Designing a minibinder for a bacterial SET domain-containing protein

An arginine on a β-strand marks this site on a bacterial SET domain-containing protein, offering a binder a positive charge, a long side chain and a backbone that can form hydrogen bonds. All structures here are predicted, and every verdict on binding is computed from their interfaces, not measured.

Target sequence: MTLYNSKNRNGLMVKRSSAGLGLFANKKIIQGTFITEYTGDLITTEEADKRGGKYLFRIDPKWVVDGKNRTNLARYINHCCRPNCEVIINRKMILIYALKDIMKGEEINYDYGKEYFLTYIKPHGCLCPYCKANGFLK

Starting binder, 63 residues: MTLYERRVERFLRRNRRKMERYGIDPKDFLKYFFKRMKGYIGTTREVMESELEEYIEELLARQ

The predicted pose of the binder on its target:
């Protein structure tokens, strides 16, 4: 286990999930509650295209946040096809909110978008709770 | 229907009159959007709206 082990930050904990590390609620989170910000280098789309990576979050035609740094707690939030969180962009900030009540011990997730999904997830099969429960792994 | 699909449908409904004003076929915009977003996280309402404005500017520039 590495530096982002079970120690929580403000009711969130990084733990093992189905396909790696995930972010989990360490206490009940009420619907509509702010979870965390997806932080990182604010770079141009041109620089992001050159750099590449799996943590590139697009905020408008010109700007991307590269969230690869481990200080970005939101990098541990996994994709789900039927998620419990949503993302809102406000003033170049990427803000993650609960769509529904999230119970202690439940994994936090949001929908990364079909564009990321088809590039990085579908080739290996989606391991999100919804796809696992419905047998979509094949 | 997935959350992604609901988000896209809501976006298209919200922007229907604008798309009609500029003669935009929603399918053509969605192809443009997908190409620009390939490999990126962030299919949010705000990003879709920003990309639609960019698409419109590109259409007007072709005239």
């Amino acid at each position: 286990m590495t530096l982002y082990n079970s120690k929580n930050r403000n009711g969130l904990m990084v733990k093992r999930s189905s396909a790696g590390l995930g972010l989990f609620a360490n206490k009940k989170i009420i619907q509509g509650t702010f979870i965390t910000e997806y932080t990182g280098d604010l770079i141009t789309t041109e620089e992001a295209d050159k750099r590449g990576g799996k943590y590139l979050f697009r905020i408008d035609p010109k700007w991307v946040v590269d969230g690869k740094n481990r200080t970005n707690l939101a990098r541990y939030i996994n994709h789900c096809c039927r998620p419990n969180c949503e993302v809102i962009i406000n003033r170049k900030m990427i803000l993650i909110y609960a769509l529904k009540d999230i119970m202690k011990g439940e994994e936090i997730n949001y929908d990364y978008g079909k564009e990321y999904f088809l590039t990085y997830i579908k080739p290996h099969g989606c391991l999100c709770p919804y796809c696992k429960a419905n047998g979509f792994l094949k | 229907m997935t959350l992604y699909e609901r988000r896209v449908e809501r976006f298209l409904r919200r922007n229907r009159r604008k798309m009609e004003r500029y003669g935009i076929d929603p399918k053509d915009f969605l192809k443009y959007f997908f190409k620009r977003m390939k490999g990126y996280i962030g299919t949010t309402r705000e990003v879709m709206e920003s990309e639609l404005e960019e698409y419109i500017e590109e259409l007007l520039a072709r005239q």

That arginine is target R58. The binder has three helices, and the loop between the second and third pairs with the arginine's strand. Each mutant is made from the current lead, the best binder so far, and compared with it.

What does L3→Q do? In the binder's first helix, L3 rests against target P83.

Result: The mutant comes out ahead in the prediction and becomes the current lead. Q3 keeps the P83 contact, reaches target D111 and forms a backbone hydrogen bond with target C81, which binder T2 now touches too. These additions may outweigh the new proximity of two positive charges, binder R6 and target R82.

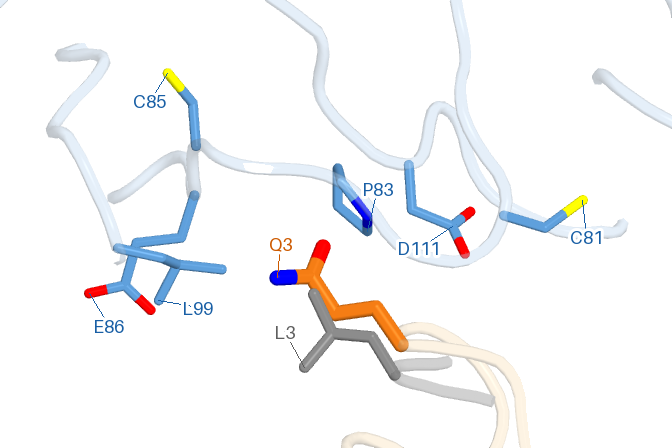
L3→Q near target C81, P83 and D111, with the old side chain gray, the new one orange and target residues blue. In every panel, a dashed line is a polar contact in that particular model; the discussion ignores those that don't recur across predictions.

How does Q3→N fare? It shortens by one carbon the glutamine that meets target C81, P83 and D111.

Result: By the model, binding is far less likely, and Q3 stays. No reliable bound arrangement emerges, so contacts cannot explain the drop.

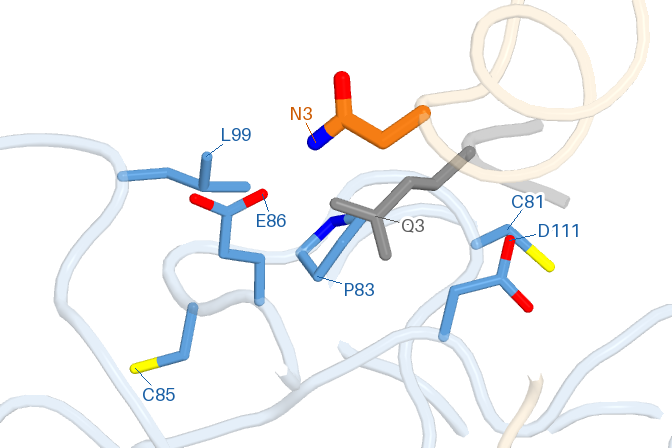
Q3→N beside target C81, P83 and D111.

What follows from E46→D? This keeps the charge of a third-helix residue lying against target I88 and I89.

Result: The mutant falls far behind in the prediction, with no dependable placement. Glutamate's extra length may be needed to reach that strand.

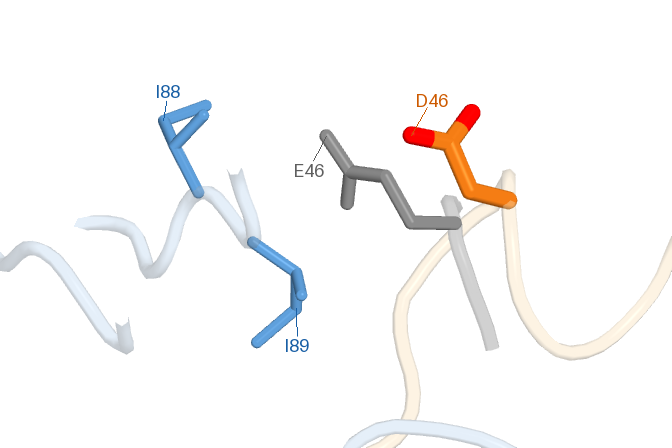
E46→D with target I88 and I89.

What happens with Y40→N? This loop tyrosine nestles against target A48, L56, R58 and V64, and hydrogen-bonds to both the side chain and backbone of target D49.

Result: This mutant is far less likely to bind, by the model, which cannot place it with confidence. Asparagine is probably too small to fill the space and reach D49.

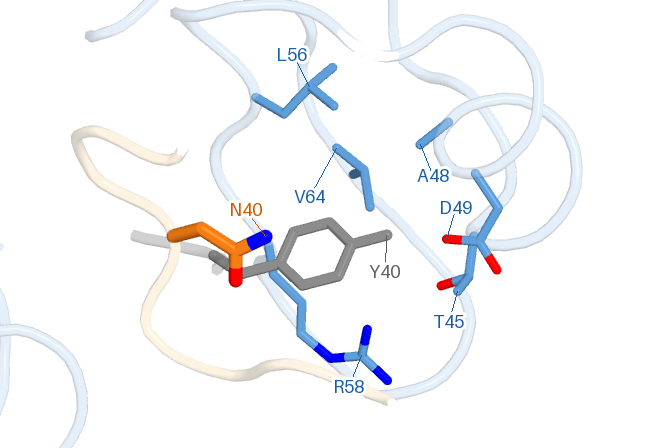
Y40→N among target A48, D49, L56, R58 and V64.

Does removing a hydroxyl with Y4→F matter? Binder Y4 lies along target G113, K114 and E115, hydrogen-bonding to E115 and, through its backbone, to target D111.

Result: The prediction puts it far behind, without a settled pose. Since the ring remains, the hydroxyl's bond to E115 is the likely missing piece.

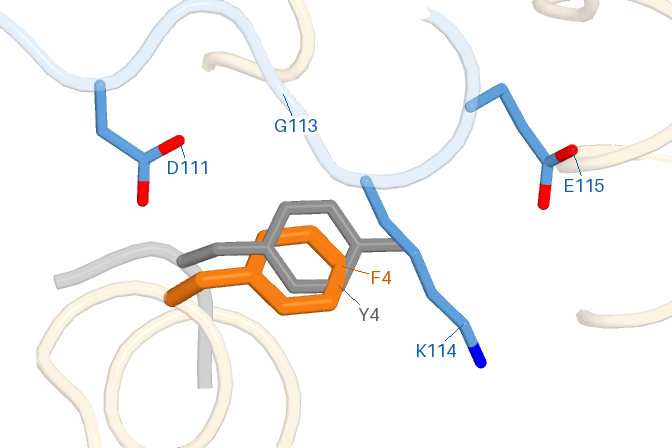
Y4→F alongside target D111, G113, K114 and E115.

How does E51→F change things? In the third helix, E51 forms a salt bridge with target R58 and touches target P61.

Result: The model rates the mutant more likely to bind, making it the current lead. F51 lies against target R58, D60 and P61. Binder S50 gains contact with D60 and binder R36 no longer sits near the like-charged R58, though binder I41 loses some packing. A broad ring seems to serve this surface better than the salt bridge does.

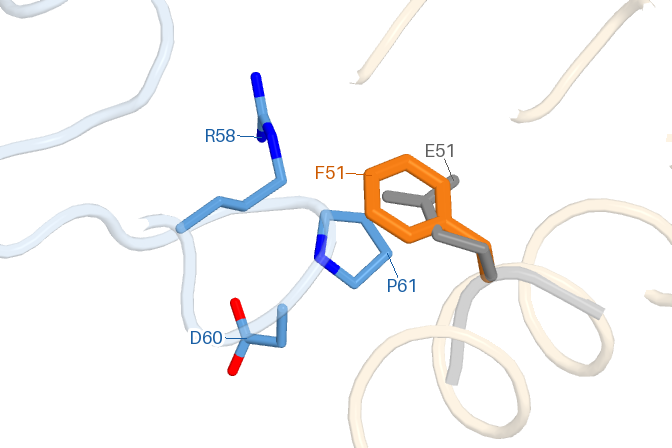
E51→F against target R58, D60 and P61.

What comes of Y4→F/G42→A/F51→L? Binder Y4 bonds to target E115, binder G42 grazes target F57, R58 and Y112, and binder F51 covers target R58, D60 and P61.

Result: The trio lands far behind in the prediction, with no convincing complex. Y4→F was costly alone and could suffice, leaving the other mutations' effects unknown.

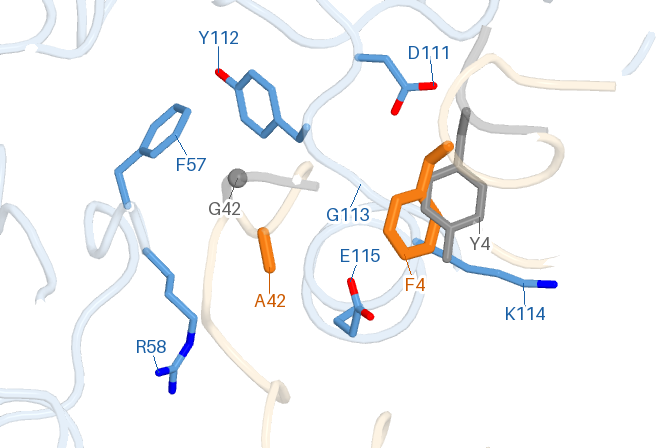
Y4→F/G42→A near target F57, R58, Y112 and E115.

And Q3→V/Y40→R/E46→S? Binder Q3 meets target C81, P83 and D111, binder Y40 sits by target L56 and bonds to D49, and binder E46 touches target I88 and I89.

Result: Binding becomes far less likely by the model, and the binder's position is uncertain. Three contact regions change at once, so none can take the blame alone.

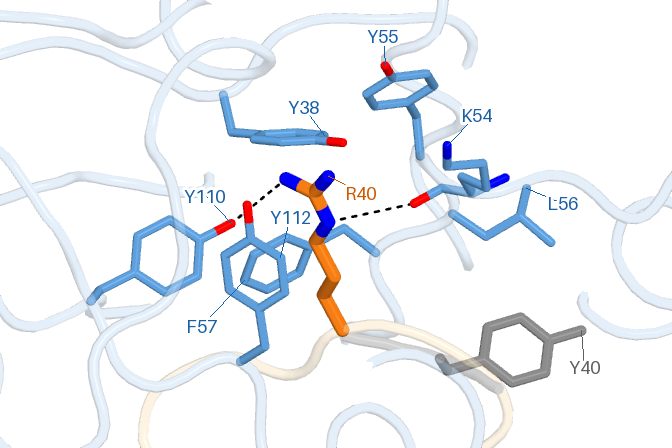
Y40→R with target Y38, K54, Y55, L56 and F57.

Where does F51→V rank? A small branched side chain replaces the ring on target R58, D60 and P61.

Result: It comes out far behind in the prediction and finds no clear docking position. Valine probably covers too little surface, and it also tends to suit helices poorly.

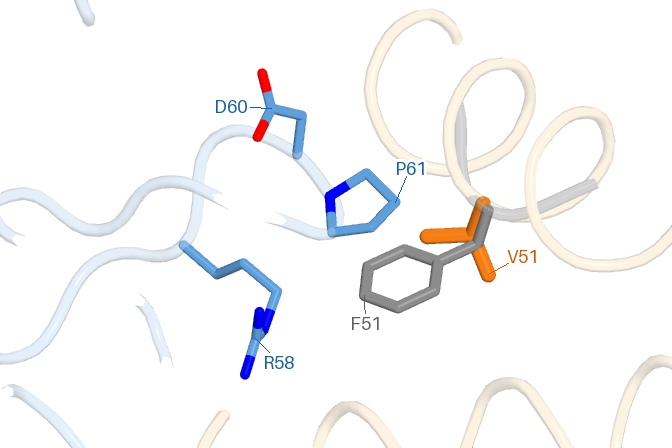
F51→V laid onto the earlier design's pose, near target R58, D60 and P61.

What is the effect of K38→H? This loop lysine only brushes target E115 and T119.

Result: The model finds binding far less likely and offers no trustworthy pose. Such faint contacts do not explain the loss, though lysine's charge or its influence on loop shape might.

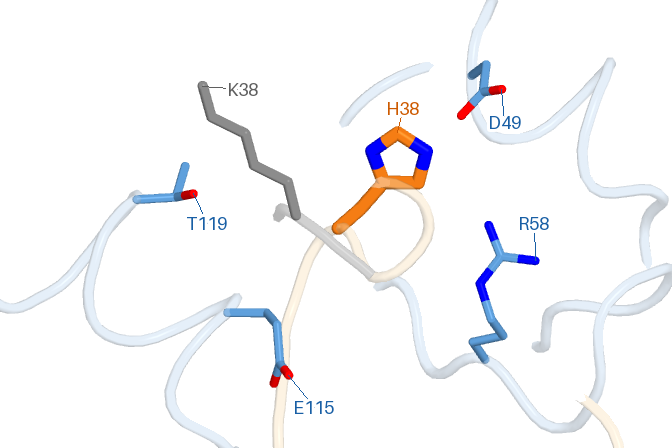
K38→H laid onto the earlier design's pose, near target E115 and T119.

What does Q3→N do with binder F51 present? The glutamine still contacts target C81, P83 and D111.

Result: This time it comes out ahead in the prediction and becomes the current lead. N3 gives up the backbone bond to C81, stays on P83 and hydrogen-bonds to D111. The two asparagine mutants differ only at position 51, suggesting that packing there changes what the first helix can accept.

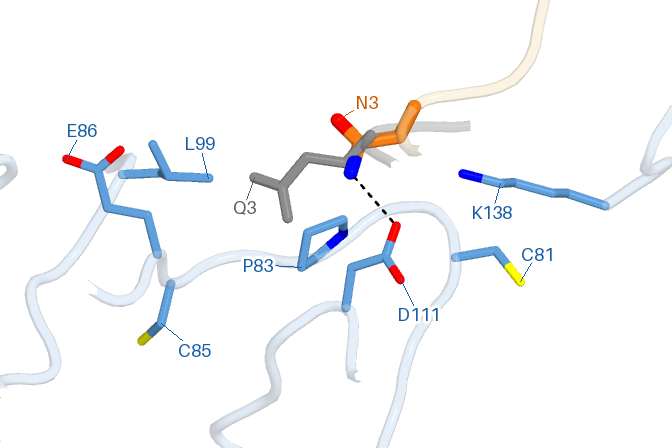
Q3→N among target C81, P83, D111 and K138.

How does I24→V/I41→K/E53→D compare? Binder I24 and E53 make no lasting target contact. Binder I41 pairs its backbone with target L56 and R58 and leans on target F57, Y110, Y112 and Y116.

Result: More likely to bind by the model, this mutant takes over as the current lead. K41 keeps those contacts except Y110, plausibly because lysine's long carbon chain can lie against aromatic rings. Binder V47 gains target R58, while binder G39 loses a bond to target T119. V24 and D53 remain off the interface, but no single mutation can be credited.

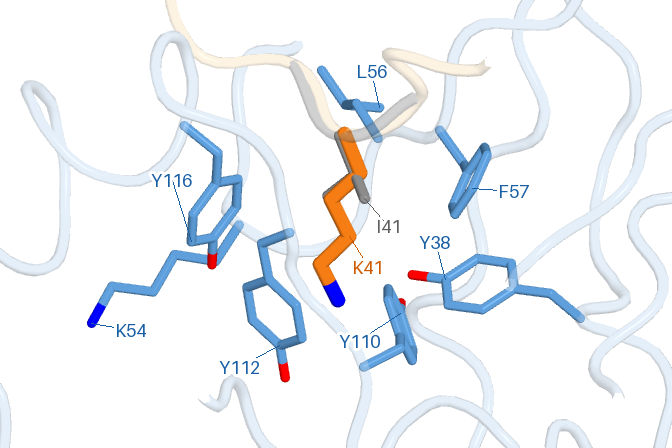
I41→K among target L56, F57, Y110, Y112 and Y116.

What about N3→E/Y40→F/F51→I? Binder N3 bonds to target D111, binder Y40 bonds to target D49, and binder F51 spans target R58, D60 and P61.

Result: In the prediction it trails far behind. E3 bonds to the backbone of target C81 but loses the hydrogen bond to D111. F40 keeps the ring's packing without the D49 bonds, and I51 only skims R58 and P61. Any of these losses could contribute.

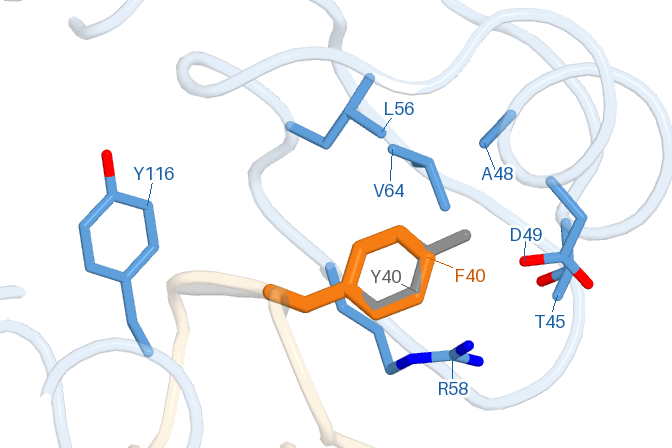
Y40→F among target A48, D49, L56, R58 and V64.

What do the larger side chains of M1→Y/F34→W/G42→W bring? Binder M1 lightly touches target R82, binder F34 rests on target E115 and L118, and binder G42 grazes target F57, R58 and Y112.

Result: The mutant is far less likely to bind, by the model. Y1 has no steady partner, W34 keeps the old contacts, and W42 engages target Y112, G113 and E115. However, binder N3 leaves target P83, and binder Y4 loses target G113 and its bond to D111. The added bulk may displace the first helix.

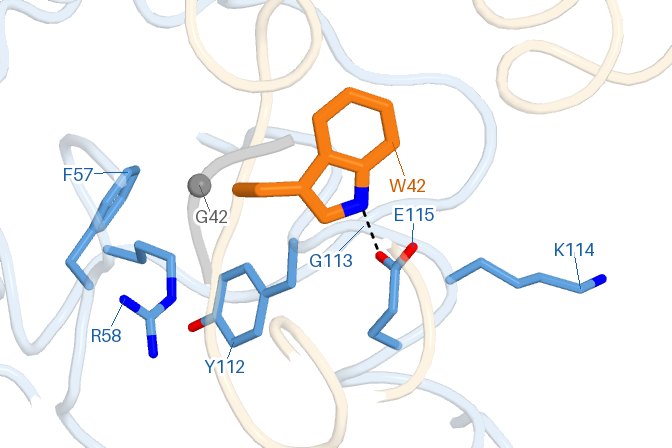
G42→W beside target Y112, G113 and E115.

How does M37→Y/Y40→F/S50→F turn out? Binder M37 lies against target R58 and E115, binder Y40 bonds to target D49, and binder S50 touches target D60 and P61.

Result: The prediction leaves it far behind, with its placement unresolved. The missing hydroxyl at 40 or crowding by the new rings could be responsible.

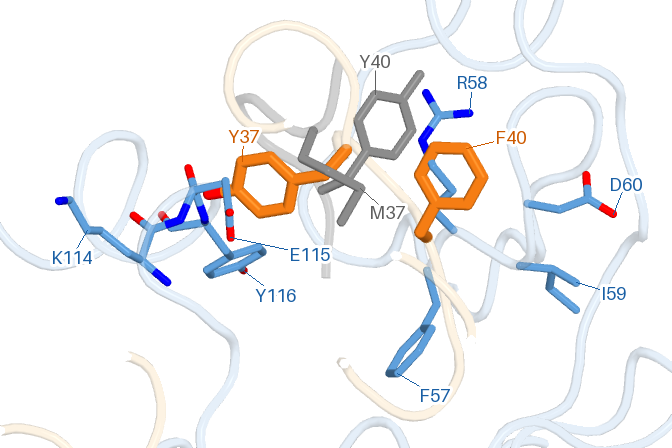
M37→Y/Y40→F laid onto the earlier design's pose, near target R58, D60 and E115.

What changes with G39→H? This loop glycine shares a backbone hydrogen bond with target E115.

Result: The mutant comes out behind in the prediction. H39 bonds to target Y120 instead, and the loop gains bonds to target K54 and Y112. Yet binder N3 loses target P83, and binder Y4 loses its bond to target D111 and its packing against E115. The loop's gains apparently come at the first helix's expense.

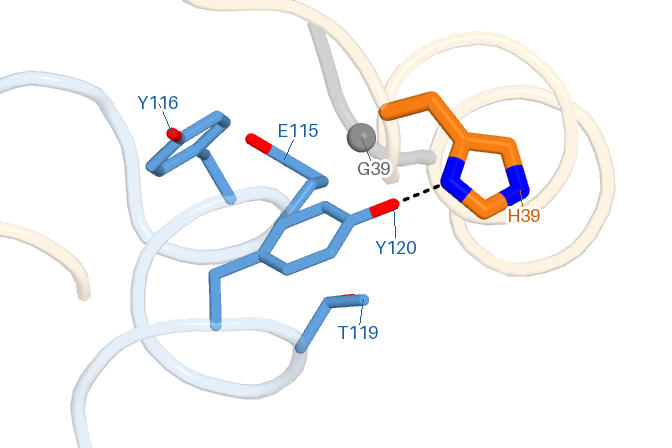
G39→H near target E115, Y116, T119 and Y120.

How does E46→D behave in the current lead? Here the glutamate rests on target I89.

Result: Again the model makes binding far less likely. D46 holds I89 and adds a bond to its backbone, but binder N3 loses target P83 and D111, and binder Y4 loses its D111 bond. The shorter side chain may draw the binder out of position.

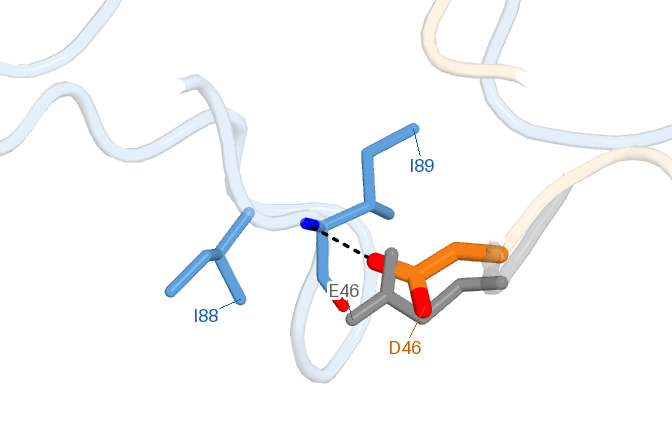
E46→D next to target I88 and I89.

The best design overall is the lead carrying L3→N/I24→V/I41→K/E51→F/E53→D. It comes out far ahead of the start in the prediction, with a confidently modelled interface.

Its sequence: MTNYERRVERFLRRNRRKMERYGVDPKDFLKYFFKRMKGYKGTTREVMESFLDEYIEELLARQ

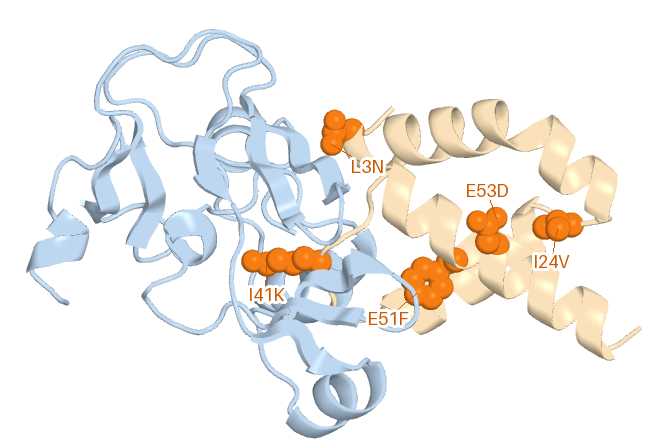
The final complex, with the target pale blue, the binder pale orange and side chains that differ from the start as orange spheres.

The predictions favor a binder whose loop pairs with the backbone of target L56 and R58 through position 41, where lysine or isoleucine can lie against the target's aromatic rings. They favor tyrosines at binder positions 4 and 40, each combining ring packing with a hydrogen bond to a target acid, E115 and D49 respectively. The third helix does best with glutamate at 46 against target I89 and phenylalanine at 51 across target R58, D60 and P61. With that ring present, asparagine is preferred at binder position 3, bonding to target D111.

By the model, the things to avoid are shorter side chains at binder positions 40 and 46, valine at 51, loss of the hydroxyl at 4, and histidine at 38 or 39. Extra contacts elsewhere are not favored when the first helix loosens its hold on target P83 and D111.